# Reading the Interface of a Minibinder, Edit by Edit

The target is a gamma-butyrobetaine hydroxylase-like N-terminal domain-containing protein: MIAADIAGGEVSPDLTSLLLRSASGAPAVVSAERLRLACMCAHCKRARFDGRFPAQFPGIGIVAVGDLGYGLNIAFSDGHNRGIYPTSYLSELAGS

The starting design is an 83-residue minibinder: SRRARIERMVREFRDMHLMMANAKSPRIAKEMRRLFDKFGAKRGKAAKRVKREIARYLRSQPKLFQQLKRNIIDFLEMVIDMQ

A model of the two together, with the target as the first chain:
């Protein structure tokens, strides 16, 4: 049984979704666009602070996922590979 | 205020990265917390010196993921530039 945190991560065949498992064992799905919009890396934080962060990322996909321990590093089809998502953050994104 | 917004952003970034560092080594997370708090207490040239101290520390930690280290350094440079 998966622990209380979301664990693992598999990209859907069309690259548009991250497939996770919840604590209950049920699959959880977070779209690539939701993940890209939620990125908390230094560059994205600066863009939000400056009012330059995009409202949407049409057509964005996930091209790689790396396991960092209690989180994932996610690389996107726009070349953005700085995204770091702690497990609790992934749970939050999947639950809403 | 702008200053308060920057301070909040630094605390959020710190807490997120300490959580992941702690998963690798509580000792590393403890030192990183000390260094981040030292950085947060400084501005200008003093903050730049602490950033260099943090960069040196991160280079000595082969267990930390490279993208994590890069994200931390980029963030500190951004904060210095914003102040």
């Amino acid at each position: 049984m998966i622990a209380a945190d979301i664990a693992g991560g598999e990209v859907s065949p069309d690259l548009t979704s991250l497939l996770l498992r919840s604590a209950s064992g049920a699959p959880a799905v977070v779209s690539a666009e939701r993940l890209r919009l939620a990125c908390m890396c230094a560059h994205c934080k600066r863009a939000r602070f400056d009012g330059r962060f995009p409202a949407q990322f049409p057509g964005i996909g996930i091209v790689a996922v790396g396991d960092l321990g209690y989180g994932l590093n996610i690389a996107f089809s726009d070349g953005h590979n700085r995204g770091i998502y702690p497990t609790s953050y992934l749970s939050e994104l999947a639950g809403s | 205020s702008r200053r308060a917004r920057i301070e909040r952003m630094v605390r959020e970034f710190r807490d997120m990265h300490l959580m992941m560092a702690n998963a690798k080594s509580p000792r590393i997370a403890k030192e990183m917390r000390r260094l981040f708090d030292k950085f947060g207490a400084k501005r200008g040239k003093a903050a730049k010196r602490v950033k260099r101290e943090i960069a040196r520390y991160l280079r000595s930690q082969p267990k930390l993921f490279q993208q994590l280290k890069r994200n931390i350094i980029d963030f500190l440079e951004m904060v210095i530039d914003m102040q």

The target site has a helical part, including Ala42, His43, Lys45, Arg46 and Phe49, and a loop-and-strand part, including Met40, Cys41, Leu68, Tyr70, Asn73, Arg82, Ile84 and Pro86. The binder meets it mainly through helices 1 and 4. All structures and binding outcomes here are predictions from modeled complexes, not measurements.

Each candidate is made by editing the template, the best binder so far, and is compared with it.

## 1. F75Y

Is F75Y predicted to weaken or strengthen the binder's grip?

Prediction: It weakens it greatly. Binder Phe75, in helix 4, rests against target Ala42. Tyrosine adds a hydroxyl that may lack room or a polar partner there, though the candidate cannot be placed reliably enough to tell. The template keeps Phe75.

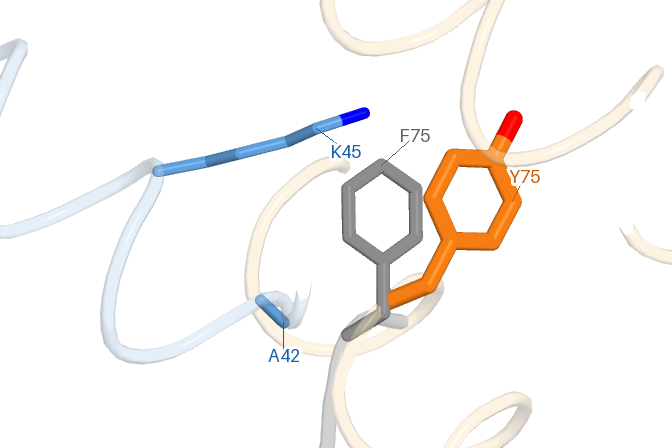
F75Y near target Ala42 and Lys45, with the old side chain gray, the new one orange and target residues blue. Each close-up shows one of several predicted models, with close polar atoms joined by dashes; the discussion ignores those that don't recur across predictions.

## 2. R5G and F13V

True or false: the candidate with R5G and F13V is expected to bind less tightly than the template.

Prediction: True, far less tightly. In binder helix 1, Arg5 lies against target Phe49 and hydrogen-bonds to its backbone, while Phe13 meets target Lys45. Both edits remove side-chain surface, and glycine may also loosen the helix. No dependable binding arrangement emerges, and neither edit can be blamed alone.

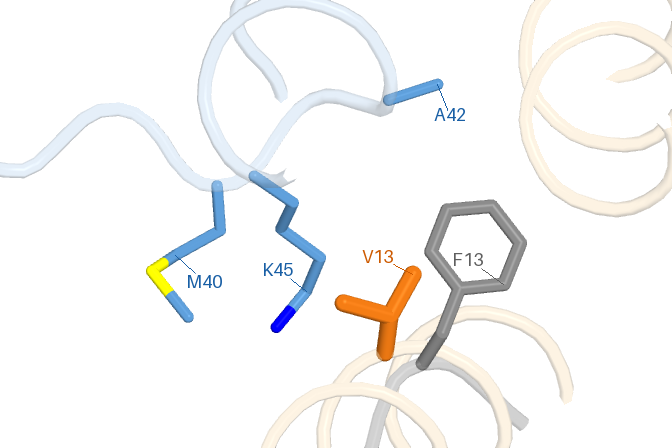
F13V laid onto the earlier design's pose, with target Met40, Ala42 and Lys45.

## 3. K24V

Does K24V push the computed affinity up or down?

Prediction: Up, by a large margin. Lys24, in binder helix 1, only grazes target Leu68, whereas Val24 packs against target Tyr70. A compact nonpolar side chain plausibly suits this aromatic surface better than a flexible, charged one.

Other contacts shift too. Target Tyr70 loses binder Ala23 but gains packing and a backbone hydrogen bond from binder Leu64, and target Leu68 trades binder Phe65 for Gln67. K24V joins the template.

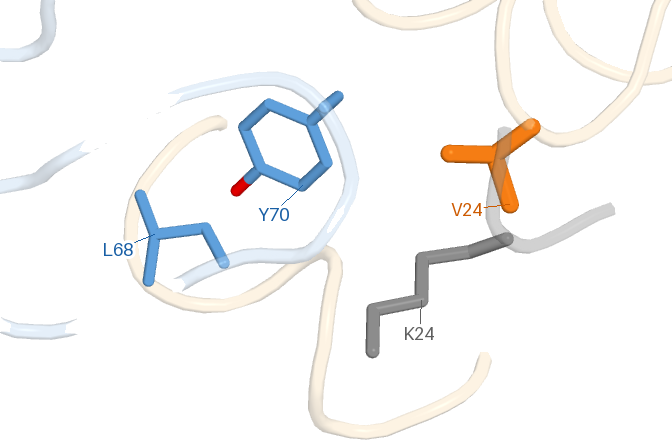
K24V beside target Leu68 and Tyr70.

## 4. R5V and M19Y

True or false: relative to the template, R5V with M19Y would favor binding in the model.

Prediction: False; the pair disfavors it. In binder helix 1, Val5 still touches target Phe49 but loses arginine's hydrogen bond to that backbone. Binder Tyr19 keeps methionine's contact with target Pro86 and also reaches Ser88. The lost bond may outweigh the added contact, but the two effects cannot be separated.

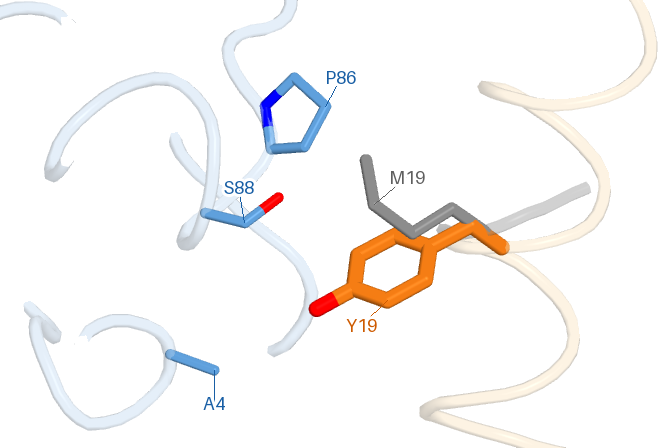
M19Y with target Ala4, Pro86 and Ser88.

## 5. A47K and M78L

Do A47K and M78L compromise predicted binding?

Prediction: No, they roughly match the template. Binder position 47, in helix 3, has no lasting target contact with either side chain. In helix 4, Leu78 retains methionine's packing against target Ala42 and Arg46 but lets go of His43.

Elsewhere, binder Ala23 and Phe65 regain target Tyr70 and Leu68, respectively, as binder Leu64 and Gln67 release them, and binder Asn71 meets target Cys41. These exchanges may balance out. Neither edit is kept.

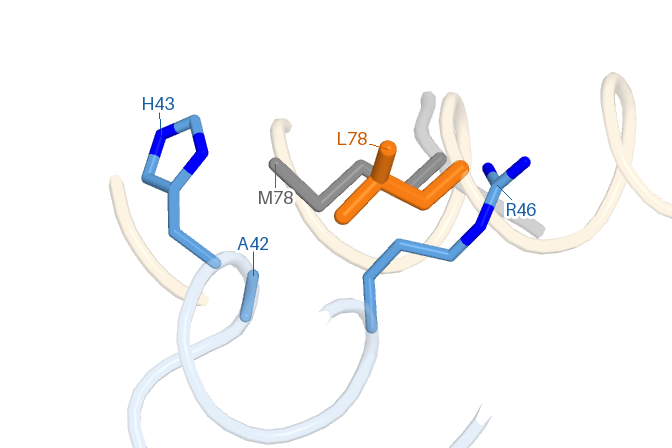
M78L with target Ala42, His43 and Arg46.

## 6. Q67I

Does Q67I weaken or strengthen the modeled grip?

Prediction: Neither; it is essentially unchanged. Gln67, in binder helix 4, touches target Leu68 and Ile84, and isoleucine keeps only the Ile84 contact. Binder Asn71 gains a hydrogen bond to the backbone of target Ala42, which may compensate. Gln67 stays.

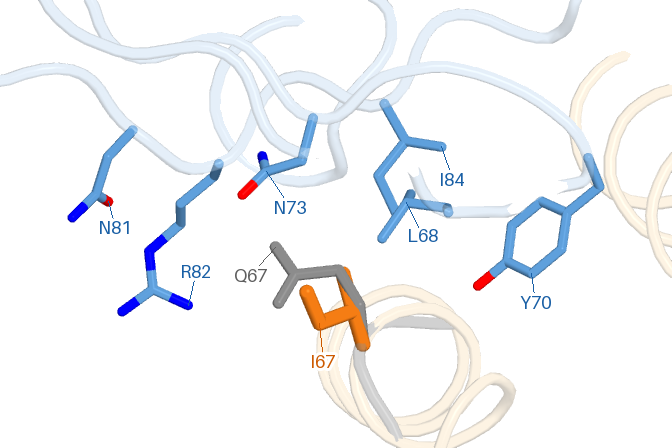
Q67I among target Leu68, Tyr70, Asn73, Asn81, Arg82 and Ile84.

## 7. L64I and D74W

True or false: the candidate with L64I and D74W is predicted to bind less tightly than the template.

Prediction: False; binding is roughly equal. Ile64, in a binder loop, preserves leucine's packing and backbone hydrogen bond with target Tyr70. In helix 4, Trp74 replaces aspartate's salt bridge to target Arg82 with packing against Ala42 and Arg82. Binder Arg70 also leaves that like-charged arginine. Added surface and reduced repulsion may offset the lost bridge. The template is unchanged.

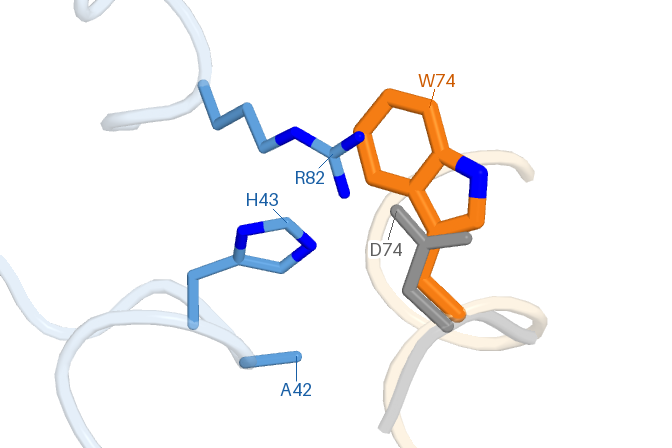
D74W with target Ala42, His43 and Arg82.

## 8. E12W

Does E12W move the predicted affinity up or down?

Prediction: Down. Glu12, in binder helix 1, forms a salt bridge with target Lys45. Tryptophan instead lies against target Met40 and Lys45, and binder Phe13 loses its own contact with that lysine. The bulky ring may disturb neighboring packing more than its new contacts can repay.

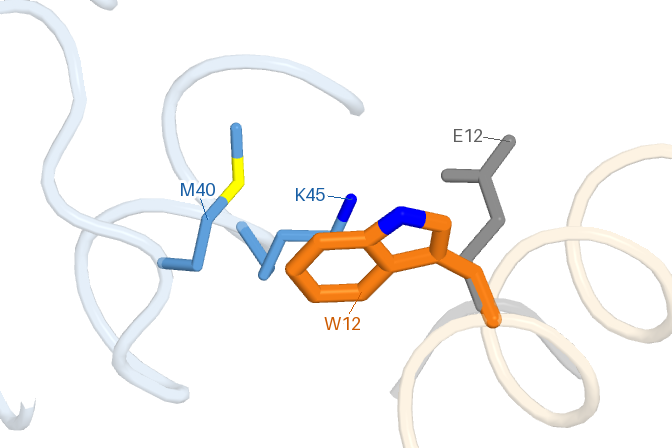
E12W beside target Met40 and Lys45.

## 9. D74Y

True or false: relative to the template, D74Y is expected to favor binding.

Prediction: False; binding is about the same. Binder Tyr74 rests against target Arg82 in place of the salt bridge, and binder Arg70 stops packing there. Aromatic rings often pair well with arginine, which could explain why both tyrosine and tryptophan are tolerated. Asp74 remains.

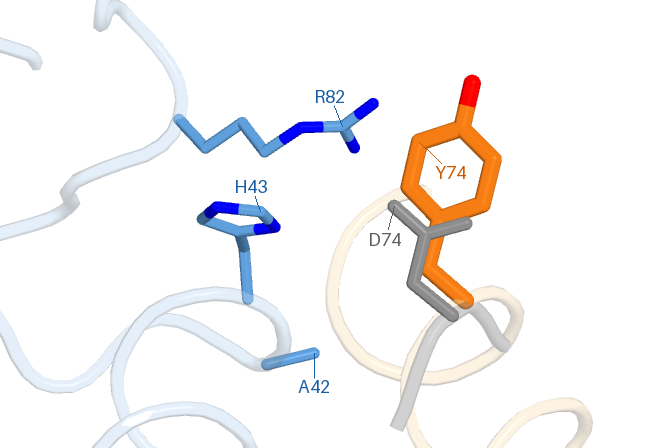
D74Y with target Ala42, His43 and Arg82.

## 10. E12D

Does E12D compromise computed binding?

Prediction: No, it about matches the template. Binder Asp12 keeps the negative charge but, being shorter, only brushes target Lys45. The salt bridge therefore seems dispensable, which suggests that bulk is the trouble with tryptophan here. The template retains Glu12.

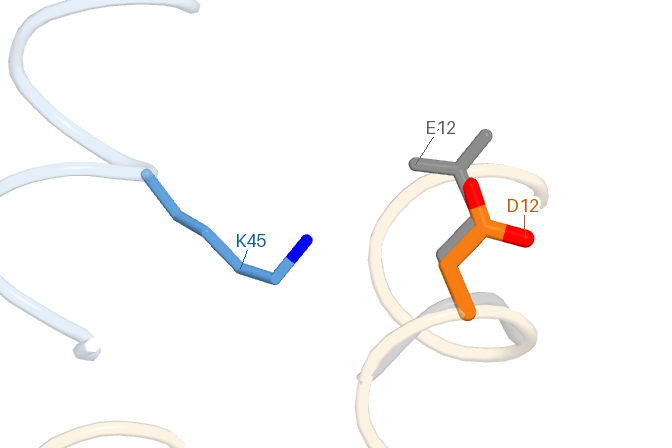
E12D beside target Lys45.

## 11. R5Y and M20I

Are R5Y and M20I expected to weaken or strengthen the grip?

Prediction: They weaken it severely. In the template's helix 1, Arg5 hydrogen-bonds to the backbone of target Phe49, and Met20 spans target Tyr70, Ile84 and Pro86. Tyrosine may not reproduce that bond, and branched isoleucine may fit poorly where flexible methionine lies. The modeled complex is too uncertain to confirm either idea.

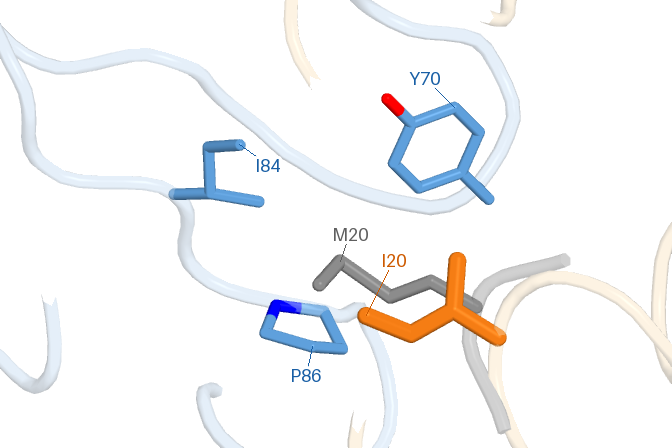
M20I with target Tyr70, Ile84 and Pro86.

## 12. L64A

True or false: the L64A candidate is modeled to bind less tightly than the template.

Prediction: False; the two are roughly equal. Binder Leu64 offers target Tyr70 both packing and a backbone hydrogen bond, while alanine hardly reaches it. The contacts do not explain why this loss costs so little. Leu64 is retained.

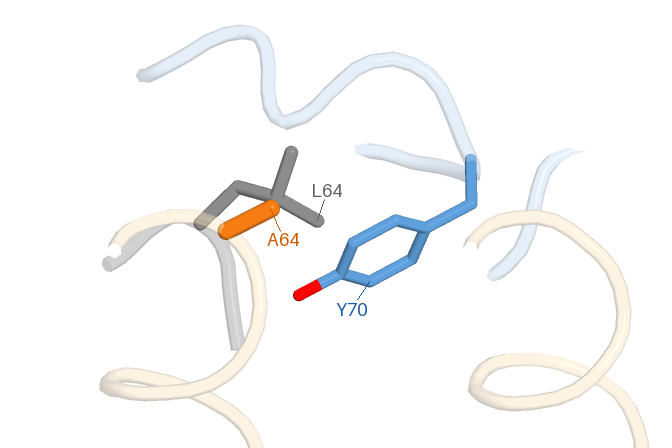
L64A beside target Tyr70.

## 13. M78L

Does M78L alone push the expected affinity up or down?

Prediction: Neither direction, it seems. Binder Leu78 keeps target Ala42 but gives up His43 and Arg46, while binder Asn71 picks up target Cys41. As in candidate 5, another medium-sized nonpolar side chain appears adequate. The template keeps Met78.

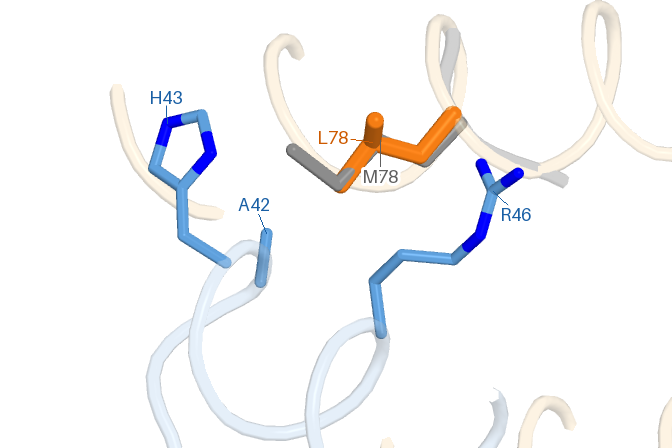
M78L near target Ala42, His43 and Arg46.

## 14. R70E

True or false: relative to the template, R70E is predicted to favor binding.

Prediction: False; binding is essentially unaffected. Arg70, in binder helix 4, sits against target Arg82 despite their shared positive charge. Glutamate removes that repulsion but forms no salt bridge or other stable contact, so the relief and the lost packing may cancel. The edit is not kept.

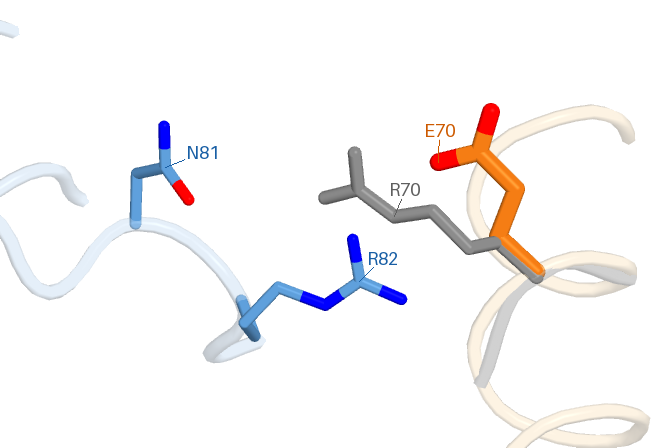
R70E with target Asn81 and Arg82.

## 15. F65D

Does F65D compromise modeled binding?

Prediction: No, it is an improvement. Phe65, in a binder loop, only skims target Tyr70. Aspartate hydrogen-bonds to that tyrosine and packs against both it and target Leu68. A small hydrogen-bond acceptor seems more useful here than a large, poorly engaged ring.

Binder Leu64 releases target Tyr70, and binder Gln67 shifts from target Leu68 to Asn73. Binder Asn71 gains contact with target Cys41 and a hydrogen bond to the backbone of target Ala42. F65D joins K24V in the template.

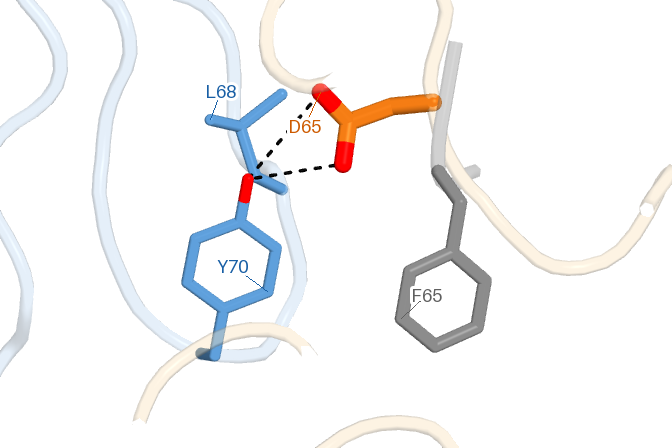
F65D beside target Leu68 and Tyr70.

## 16. N71I

Does N71I weaken or strengthen the predicted grip?

Prediction: It weakens it. Ile71, in binder helix 4, still touches target Cys41, but its side chain cannot make asparagine's hydrogen bond to the backbone of target Ala42. Binder Gln67 also loses target Ile84. This position probably needs a polar group that can pair with the target's backbone.

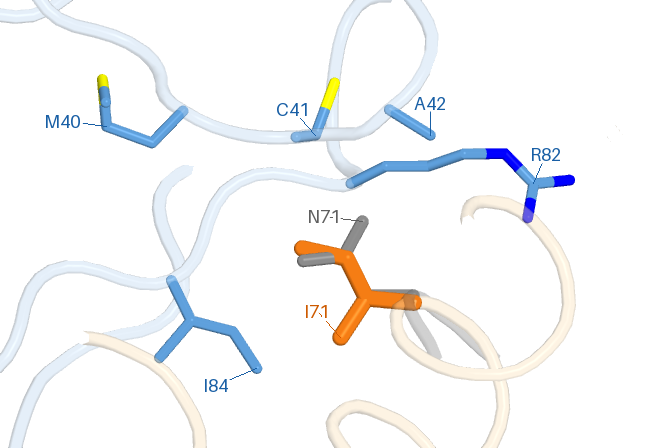
N71I among target Met40, Cys41, Ala42, Arg82 and Ile84.

## 17. I6F and F13T

True or false: the candidate with I6F and F13T is expected to bind less tightly than the template.

Prediction: False; it binds more tightly. Both positions in binder helix 1 keep their partners, Phe6 on target Phe49 and Thr13 on target Lys45. Ring-to-ring packing may help at the first, or reduced bulk at the second, but neither edit is tested alone.

Binder Glu12 loses its salt bridge to target Lys45, and binder Gln67 regains target Leu68. Binder Asn71 leaves target Cys41 and Ala42 to touch target Ile84 and hydrogen-bond to the backbone of Arg82. Both edits enter the template.

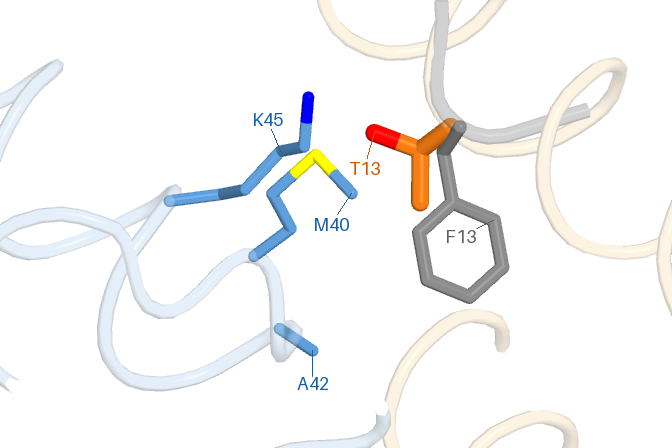
F13T with target Met40, Ala42 and Lys45.

## 18. E12D

On this template, does E12D send the computed affinity up or down?

Prediction: Neither way, apparently. Binder Glu12 now makes only glancing contact with target Lys45, and aspartate has no persistent partner at all. There is presumably little left to lose by shortening it. Glu12 stays.

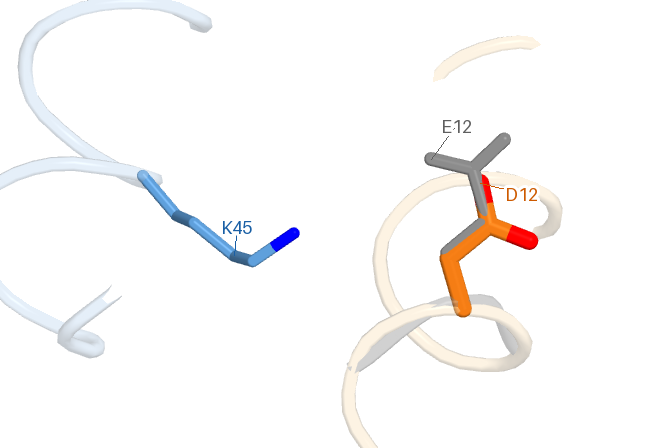
E12D near target Lys45.

## 19. Q67N and D74P

True or false: relative to the template, Q67N with D74P would favor modeled binding.

Prediction: False; the pair disfavors it. Binder Asn67 keeps glutamine's contacts with target Leu68, Asn73 and Ile84. Binder Pro74 scarcely reaches target Ala42 and Arg82, giving up aspartate's hydrogen bond to target His43 and its salt bridge to Arg82. Binder Asp65 also loses target Leu68, and binder Arg70 leaves target Arg82.

Proline is the likelier cause, since it can also distort helix 4, but the pairing leaves this unproven. Neither edit is kept.

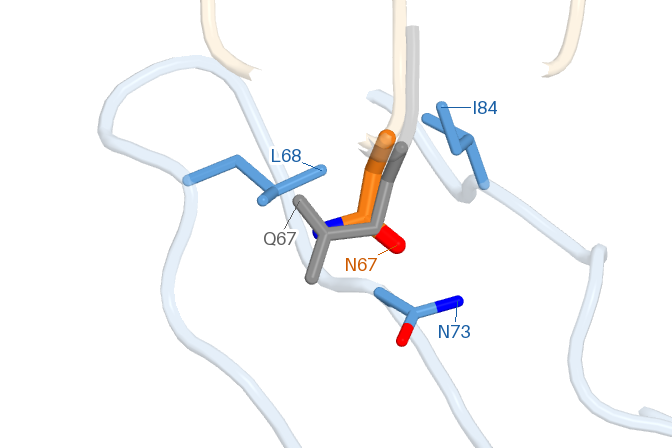
Q67N with target Leu68, Asn73 and Ile84.

## What the target wants from a binder

The best design overall is candidate 17, which carries I6F, F13T, K24V and F65D. It is predicted to bind far better than the start, and its interface is modeled with confidence.

Its sequence is: SRRARFERMVRETRDMHLMMANAVSPRIAKEMRRLFDKFGAKRGKAAKRVKREIARYLRSQPKLDQQLKRNIIDFLEMVIDMQ

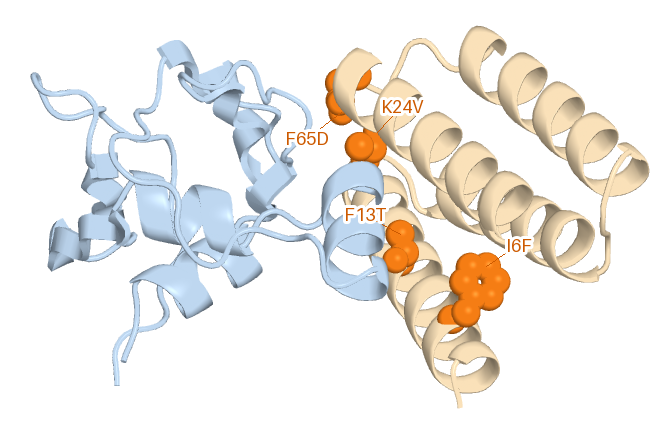
The whole final complex, with the target pale blue, the binder pale orange and side chains that differ from the start as orange spheres.

Along binder helix 1, the predictions favor surrounding target Phe49 with Arg2, Arg5, Phe6 and Met9, with Arg5 supplying a hydrogen bond to its backbone. Every candidate that replaces Arg5 fares worse, although each carries a second edit. Binder Met9 and Thr13 cover target Lys45. Farther along, nonpolar side chains suit the site: binder Met16, Met19 and Met20 cover target Met40, Ile84 and Pro86, and compact Val24 meets target Tyr70. That tyrosine also favors a small hydrogen-bond acceptor at binder position 65.

In binder helix 4, the predictions favor a polar side chain at 71 that can bond to the target's backbone. Binder Asp74 and Asp81 pair with target Arg82 and Arg46, respectively, while binder Met78 and Met82 pack against the helical part of the site. On the templates where they are tried, aromatic rings at binder position 74, leucine at 78 and the single edits at 64, 67 and 70 make little difference.

The predictions argue against giving the binder tyrosine at 75, tryptophan at 12, lysine at 24 or isoleucine at 71. With less certainty, because the edits come in pairs, they also argue against proline at 74 and isoleucine at 20.